Q: The target is an NrdH-redoxin from Chloroflexota: MARSFPVGRVDLSKEVVKLRKVKLYALSTCGWCRKTKRFLDANNVDYEYEYVDLLTGNDKVRALAEVEQYNPRKSFPTVVVQNGDTHVVIGYKESRLREVLGL

The starting binder is a nanobody: QVQLQESGGGLVQPGGSLRLSCAASGRTSSRSTEGWFRQAPGKGREFVASIRLRTGRTDYTDSVKGRFTISRDNAKNTMYLQMNNLKPEDTATYYCARIDSNGRIRYEYQADHWGQGTQVTVSS

In silico complex, binder last:
Amino acid sequence: MARSFPVGRVDLSKEVVKLRKVKLYALSTCGWCRKTKRFLDANNVDYEYEYVDLLTGNDKVRALAEVEQYNPRKSFPTVVVQNGDTHVVIGYKESRLREVLGL
Amino acid sequence: QVQLQESGGGLVQPGGSLRLSCAASGRTSSRSTEGWFRQAPGKGREFVASIRLRTGRTDYTDSVKGRFTISRDNAKNTMYLQMNNLKPEDTATYYCARIDSNGRIRYEYQADHWGQGTQVTVSS
Repeated sequence: MARSFPVGRVDLSKEVVKLRKVKLYALSTCGWCRKTKRFLDANNVDYEYEYVDLLTGNDKVRALAEVEQYNPRKSFPTVVVQNGDTHVVIGYKESRLREVLGL
Repeated sequence: QVQLQESGGGLVQPGGSLRLSCAASGRTSSRSTEGWFRQAPGKGREFVASIRLRTGRTDYTDSVKGRFTISRDNAKNTMYLQMNNLKPEDTATYYCARIDSNGRIRYEYQADHWGQGTQVTVSS
């Protein structure tokens, strides 16, 4: 009687989506950043975001270092998707976002 | 317009419990994230907990994990914060907050709407 995974589980596609991390690095004054955020919202993508221009102290230093790691030019918006692999979308690029996010 | 109203604050002894409520009125959307922030005297508002309305996913600041539980009754359009094992360090004005997006609430600047606050005092 081995049914016993009580968790509805081993649907790896659901677990991958639950573990997927989406982060938007943005500036509060950037129109393309707002369009990117609206795109993520309209497609029901769960994400973290930071307006790097509104961060201070250690948070700002950390965020800029993170952006530089993925996008050495430190331009915005920058979207990082981590789902086992790392995908970086620089600028407002709907087709690339759809491809990376499986939309 | 969305309006948020907190209730349930008060004075408790260390180790005690309180449950805060945040009633929302006006336009609401499942594409929203709600949360709690708190502000101690002389400090800024800090994140406590959040809940995403569409998925029910919750997030907590480290200092309240295991003691506080955020929940939402969508039919009553009311968010709750159950605070157990309260400590003097939890003394603050607690504010409910909402953003109209799927983005995670973590910083004060992310909120689109705020309640007026309810005082929680944990006396030593």

How does it sit?

A: With each chain numbered sequentially, the binder's CDR3 loop runs along the target strand from Glu48 to Tyr51, reaching helical residues at either end. Binder Arg31 in CDR1 meets target Asp41, while Arg52 and Arg54 in CDR2 form salt bridges with target Asp46. All structures and outcomes here are computed, so experiments might show otherwise.

Q: With that design as the reference, what about tyrosine in place of Thr55 and tryptophan in place of Gly103?

A: This mutant is predicted to be severely damaging. Originally, Thr55 grazes target Asp46, and Gly103 grazes target Asp41, Tyr47 and Tyr49. With the large rings, no reliable binding arrangement emerges. Crowding is plausible, but either substitution could be responsible.

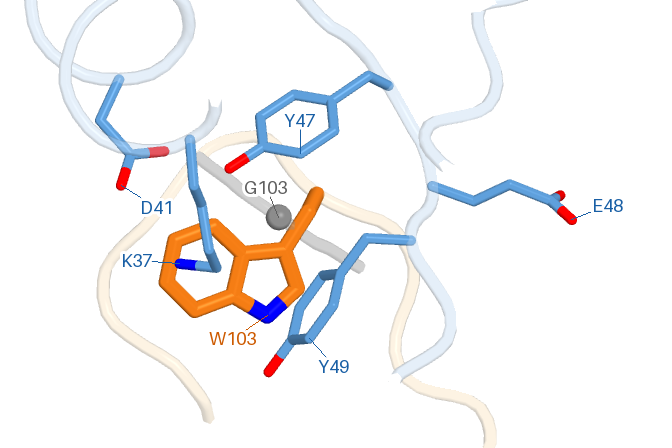
Tryptophan (orange) in place of Gly103 (gray), with target residues including Asp41, Tyr47 and Tyr49 in blue. Dashes in these pictures mark polar contacts in a single prediction; the description keeps to bonds found in a majority of the models.

Q: And threonine in place of Arg31?

A: It is predicted to be tolerated, with no real change, so the reference stays. Arginine rests against target Asp41 and hydrogen-bonds to its backbone, whereas threonine only brushes target Asn44. The arginine's contacts therefore seem dispensable.

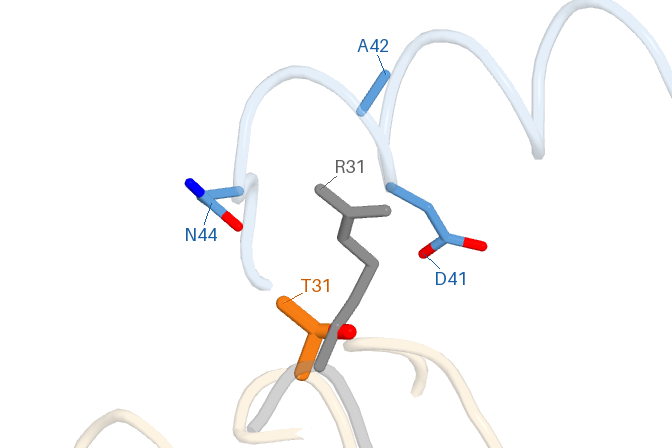
Threonine in place of Arg31, with target Asp41, Ala42 and Asn44.

Q: How about isoleucine in place of Thr55 with methionine in place of Tyr109?

A: The pair is predicted to be damaging. Isoleucine sits more snugly against target Asp46, but methionine keeps only target Leu54, giving up tyrosine's contacts with target Tyr51 and Leu55, including a hydrogen bond to the Tyr51 backbone. Binder Arg52 and Asn102 also lose packing. The missing ring is a likely cause, though not isolated.

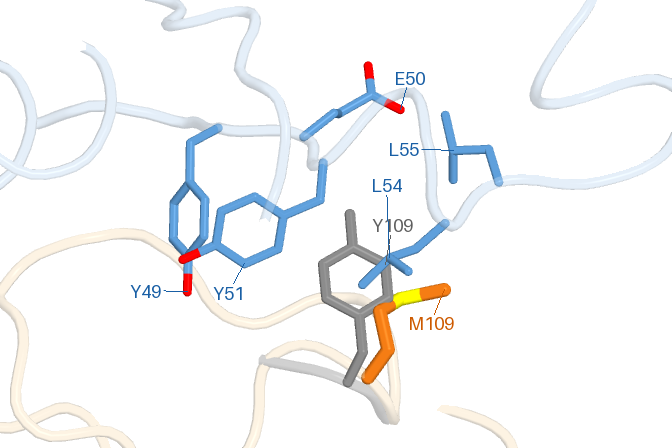
Methionine in place of Tyr109, with target Tyr51, Leu54 and Leu55.

Q: What does tryptophan in place of Arg31 do?

A: The predicted effect is damaging. Tryptophan lies against target Asp41 and Ala42 without arginine's hydrogen bond, and binder Arg54 loses its salt bridge to target Asp46. Since threonine is tolerated, the trouble may be bulk that disturbs neighbouring contacts.

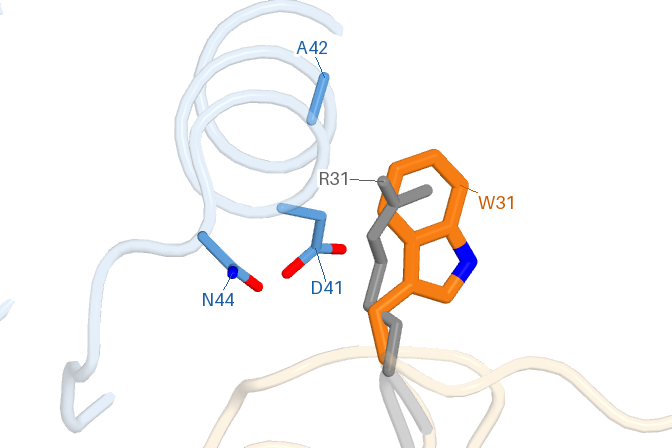
Tryptophan in place of Arg31, with target Asp41, Ala42 and Asn44.

Q: And histidine in place of Tyr107?

A: This too is predicted to be damaging. Histidine keeps the hydrogen bond to target Glu50, but loses the one to target Arg62 and the packing against target Glu50 and Leu55. Its smaller ring probably cannot span that patch.

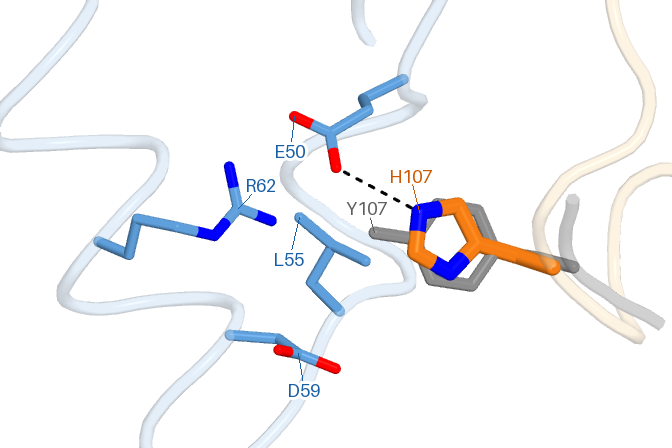
Histidine in place of Tyr107, with target Glu50, Leu55 and Arg62.

Q: What happens with proline in place of Gln110?

A: Proline is predicted to be severely damaging. Glutamine leans on target Tyr49 and hydrogen-bonds to its backbone, while the mutant cannot be placed with confidence. Proline has no hydrogen-bond donor, and its rigid backbone may distort the loop.

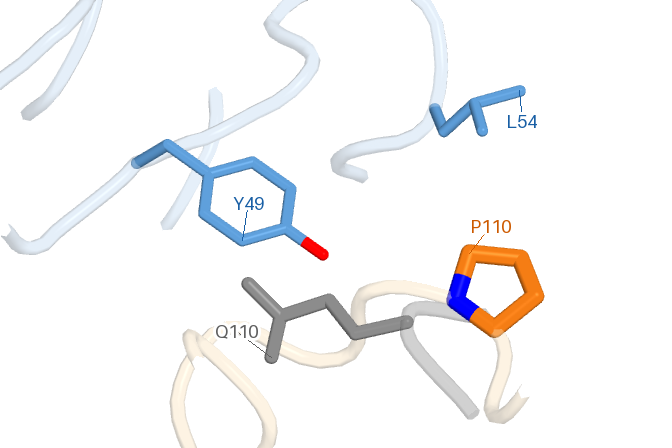
Proline in place of Gln110, laid onto the earlier design's pose, with target Tyr49 and Leu54.

Q: What about glycine in place of Ser32 and serine in place of Thr33?

A: Together they are predicted to be advantageous, and this mutant becomes the reference. Neither CDR1 position holds a lasting target contact before or after. Binder Asn102 gains a hydrogen bond to the backbone of target Val45, so the benefit may be indirect, with smaller residues letting the loops settle differently.

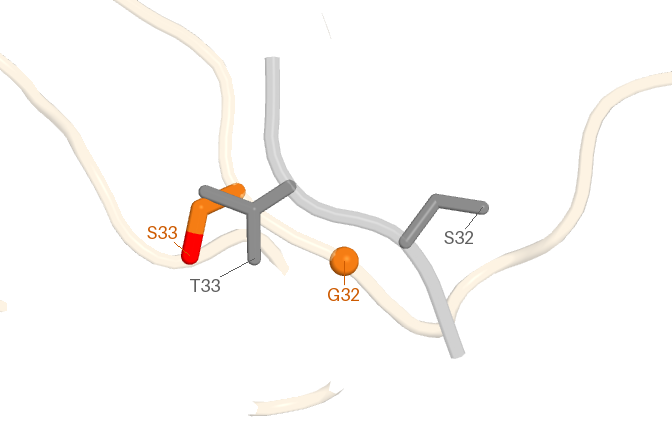
Glycine in place of Ser32 and serine in place of Thr33, with no target residue close enough to draw.

Q: How does aspartate in place of Gly103 fare?

A: It is predicted to be strongly damaging. Where glycine makes only light contact, aspartate presses against target Glu48 and Tyr49 and bonds to the latter's backbone. However, binder Asn102 loses contacts with target Asp41, Val45 and Tyr47. That disturbance, plus a negative charge beside acidic Glu48, probably outweighs the gains.

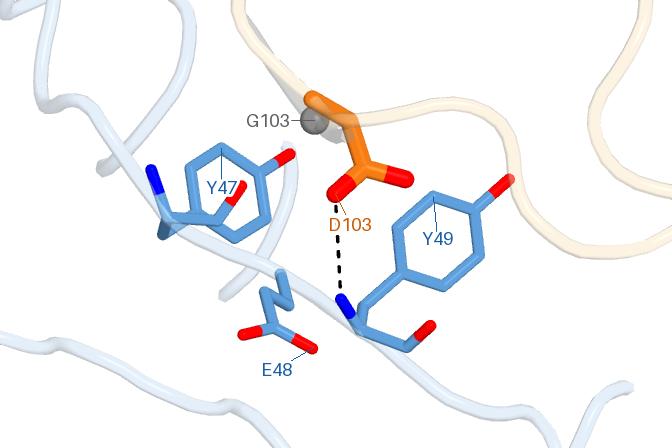
Aspartate in place of Gly103, with target Tyr47, Glu48 and Tyr49.

Q: And methionine in place of Ser101 with leucine in place of Asn102?

A: A severely damaging effect is predicted, with no dependable pose. In the reference, Ser101 hydrogen-bonds to target Lys37, and Asn102 to target Asp41, Val45 and Tyr47. Nonpolar side chains may suit this polar patch poorly, although their effects cannot be separated.

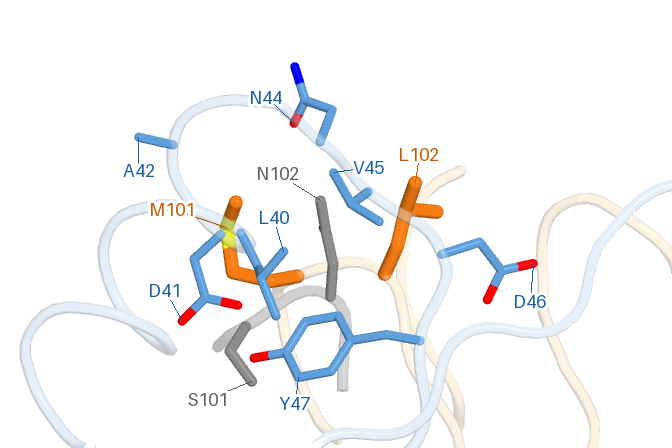
Methionine in place of Ser101 and leucine in place of Asn102, with target Asp41, Val45 and Tyr47.

Q: What of asparagine in place of Arg52 and lysine in place of Arg106?

A: These are predicted to be tolerated, making little difference, and are not carried forward. Arg52 contacts target Asp46 and Tyr47, whereas asparagine just skims Asp46. Lysine loses Arg106's salt bridge to target Glu50 but also escapes the like charges of target Lys23 and Arg62, effects that may cancel.

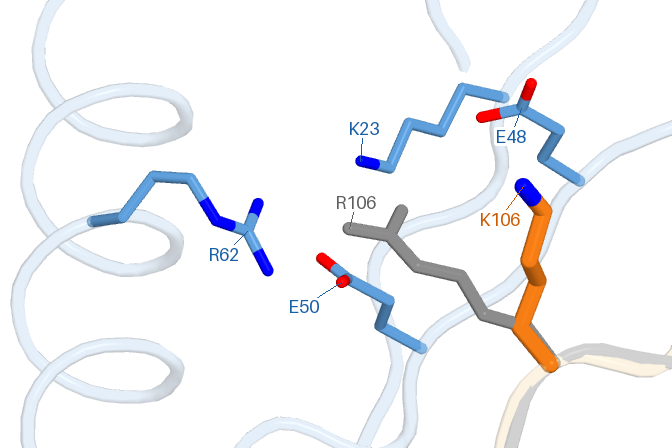
Lysine in place of Arg106, with target Lys23, Glu50 and Arg62.

Q: How about lysine in place of Arg31 and tryptophan in place of Asn102?

A: The combination is predicted to be severely damaging. Both original residues bond to target Asp41, and the mutant finds no convincing fit. Because position 31 can do without arginine, suspicion falls on bulky tryptophan disrupting Asn102's hydrogen bonds, though lysine is not cleared.

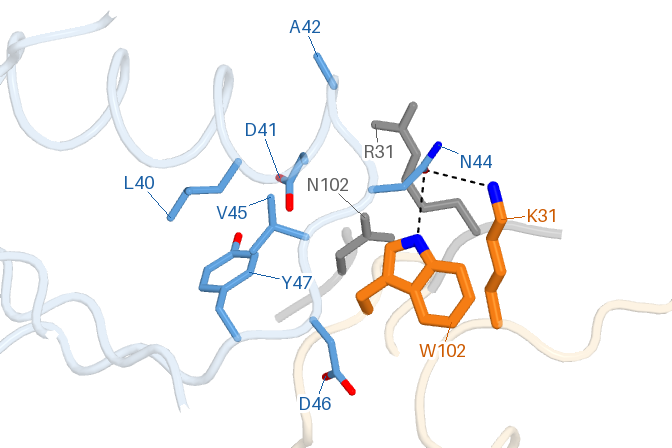
Lysine in place of Arg31 and tryptophan in place of Asn102, with target Asp41, Val45 and Tyr47.

Q: And serine in place of Tyr107?

A: Serine is predicted to be strongly damaging. It retains none of tyrosine's contacts with target Glu50, Leu55 and Arg62, and binder Asn102 lets go of target Val45. Taken with histidine's milder loss, this suggests that ring size and polar reach both matter.

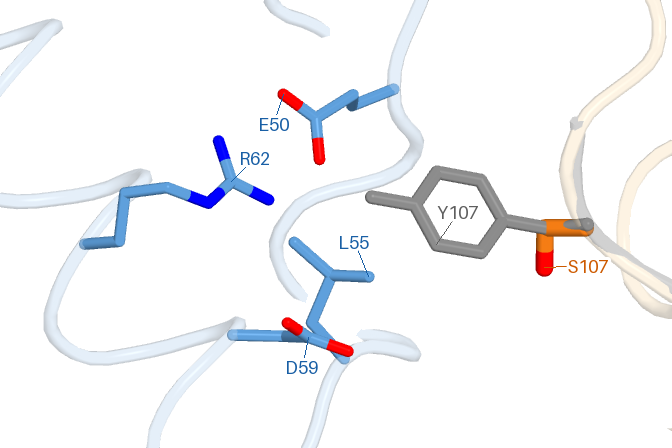
Serine in place of Tyr107, with target Glu50, Leu55 and Arg62.

Q: What about valine in place of Asn102 with leucine in place of Tyr107?

A: This pairing is predicted to be severely damaging, leaving the binder's placement uncertain. Asn102 bonds around target Val45, and Tyr107 to target Glu50 and Arg62. Neither new side chain can hydrogen-bond, so either substitution could explain the loss.

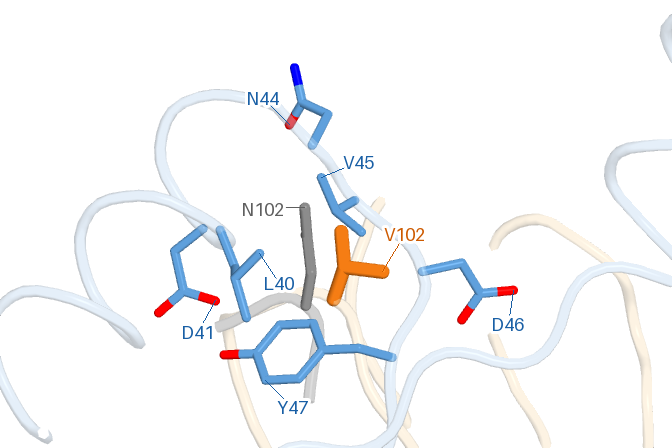
Valine in place of Asn102, with target Asp41, Val45 and Tyr47.

Q: What does serine in place of Gly103 do?

A: It is predicted to be advantageous and joins the reference. Glycine's glancing contacts become packing against target Tyr47 and Tyr49, plus a hydrogen bond to the Tyr47 backbone. Binder Ser101 gains a bond to target Asp41, while binder Arg106 loses both its attractive and repulsive contacts. Being small and neutral, serine apparently fits where aspartate does not.

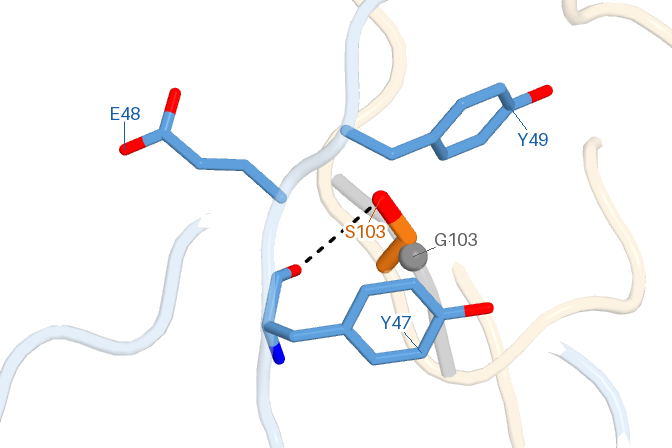
Serine in place of Gly103, with target Tyr47, Glu48 and Tyr49.

Q: And tyrosine in place of Ser101 with aspartate in place of Asn102?

A: They are predicted to be severely damaging, and no trustworthy pose results. In the reference, Ser101 bonds to target Lys37 and Asp41, and Asn102's partners include target Asp41 and Asp46. Aspartate may be repelled by those acids, or tyrosine may be too large.

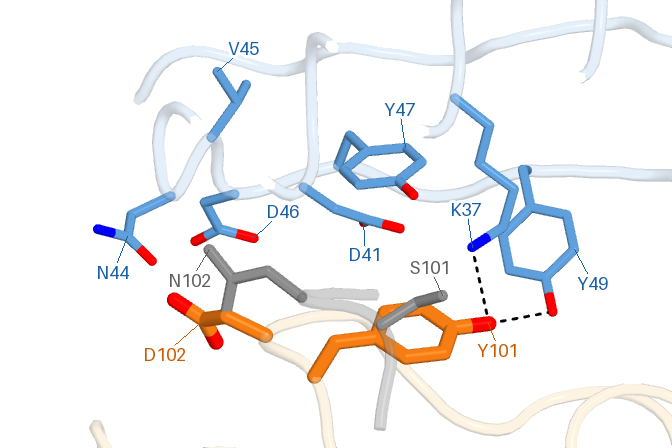
Tyrosine in place of Ser101 and aspartate in place of Asn102, with target Lys37, Asp41 and Asp46.

Q: How about isoleucine in place of Arg52 and threonine in place of Ile99?

A: This mutant is predicted to be advantageous and becomes the reference. Arg52's salt bridge to target Asp46 and Ile99's packing against target Tyr49 disappear, and neither replacement makes steady contact. Binder Asn102 and Ser103 also give up some hydrogen bonding. However, binder Tyr107 now engages target Asp59, and binder Tyr109 meets target Tyr49. CDR3 may be better seated, but the contacts do not clearly explain the gain, and neither substitution can be credited alone.

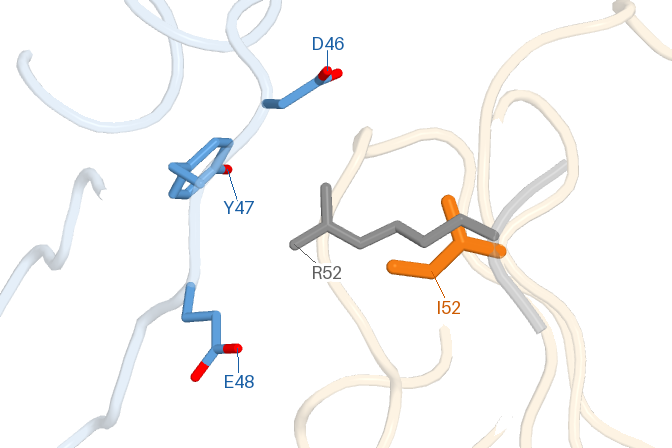
Isoleucine in place of Arg52, with target Asp46, Tyr47 and Glu48.

Q: Which design is best overall?

A: That last reference, carrying Gly32, Ser33, Ile52, Thr99 and Ser103. It is predicted to be far better than the start, with a confidently modelled interface.

Its sequence is: QVQLQESGGGLVQPGGSLRLSCAASGRTSSRGSEGWFRQAPGKGREFVASIILRTGRTDYTDSVKGRFTISRDNAKNTMYLQMNNLKPEDTATYYCARTDSNSRIRYEYQADHWGQGTQVTVSS

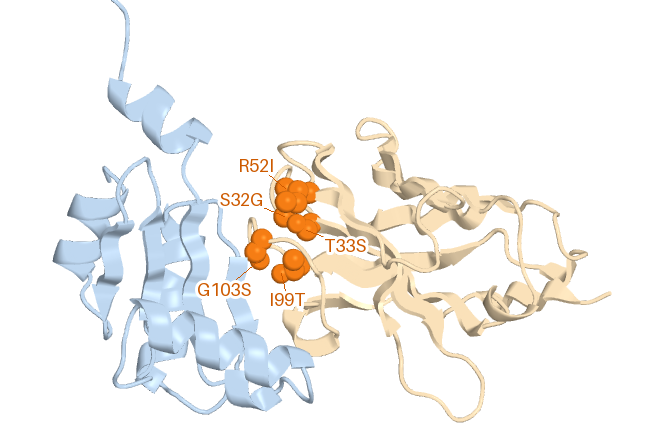
The whole final complex, with the target pale blue, the binder pale orange and side chains that differ from the start as orange spheres.

Q: So what does this target want from a binder?

A: The predictions favor an interface carried by CDR3. Compact, neutral, polar side chains suit binder positions 101 to 103: Ser101 bonds to target Lys37 and Asp41, Asn102 to the target loop from Asn44 to Tyr47, and Ser103 nestles against target Tyr47 and Tyr49. Tyrosines at 107 and 109 combine packing with hydrogen bonds around target Tyr51, Leu54, Leu55 and Asp59, while binder Gln110 holds the backbone of target Tyr49. Binder Arg54, Arg57 and Arg104 supply positive charge for target Asp46 and Glu48, though arginine seems dispensable at 31 and 52.

In the binder, the predictions argue against aspartate at 103, smaller residues at 107, proline at 110 and tryptophan at 31. Bulky or nonpolar residues at 101 to 103, aspartate at 102 and methionine at 109 also look unfavorable, although that evidence comes only from paired substitutions.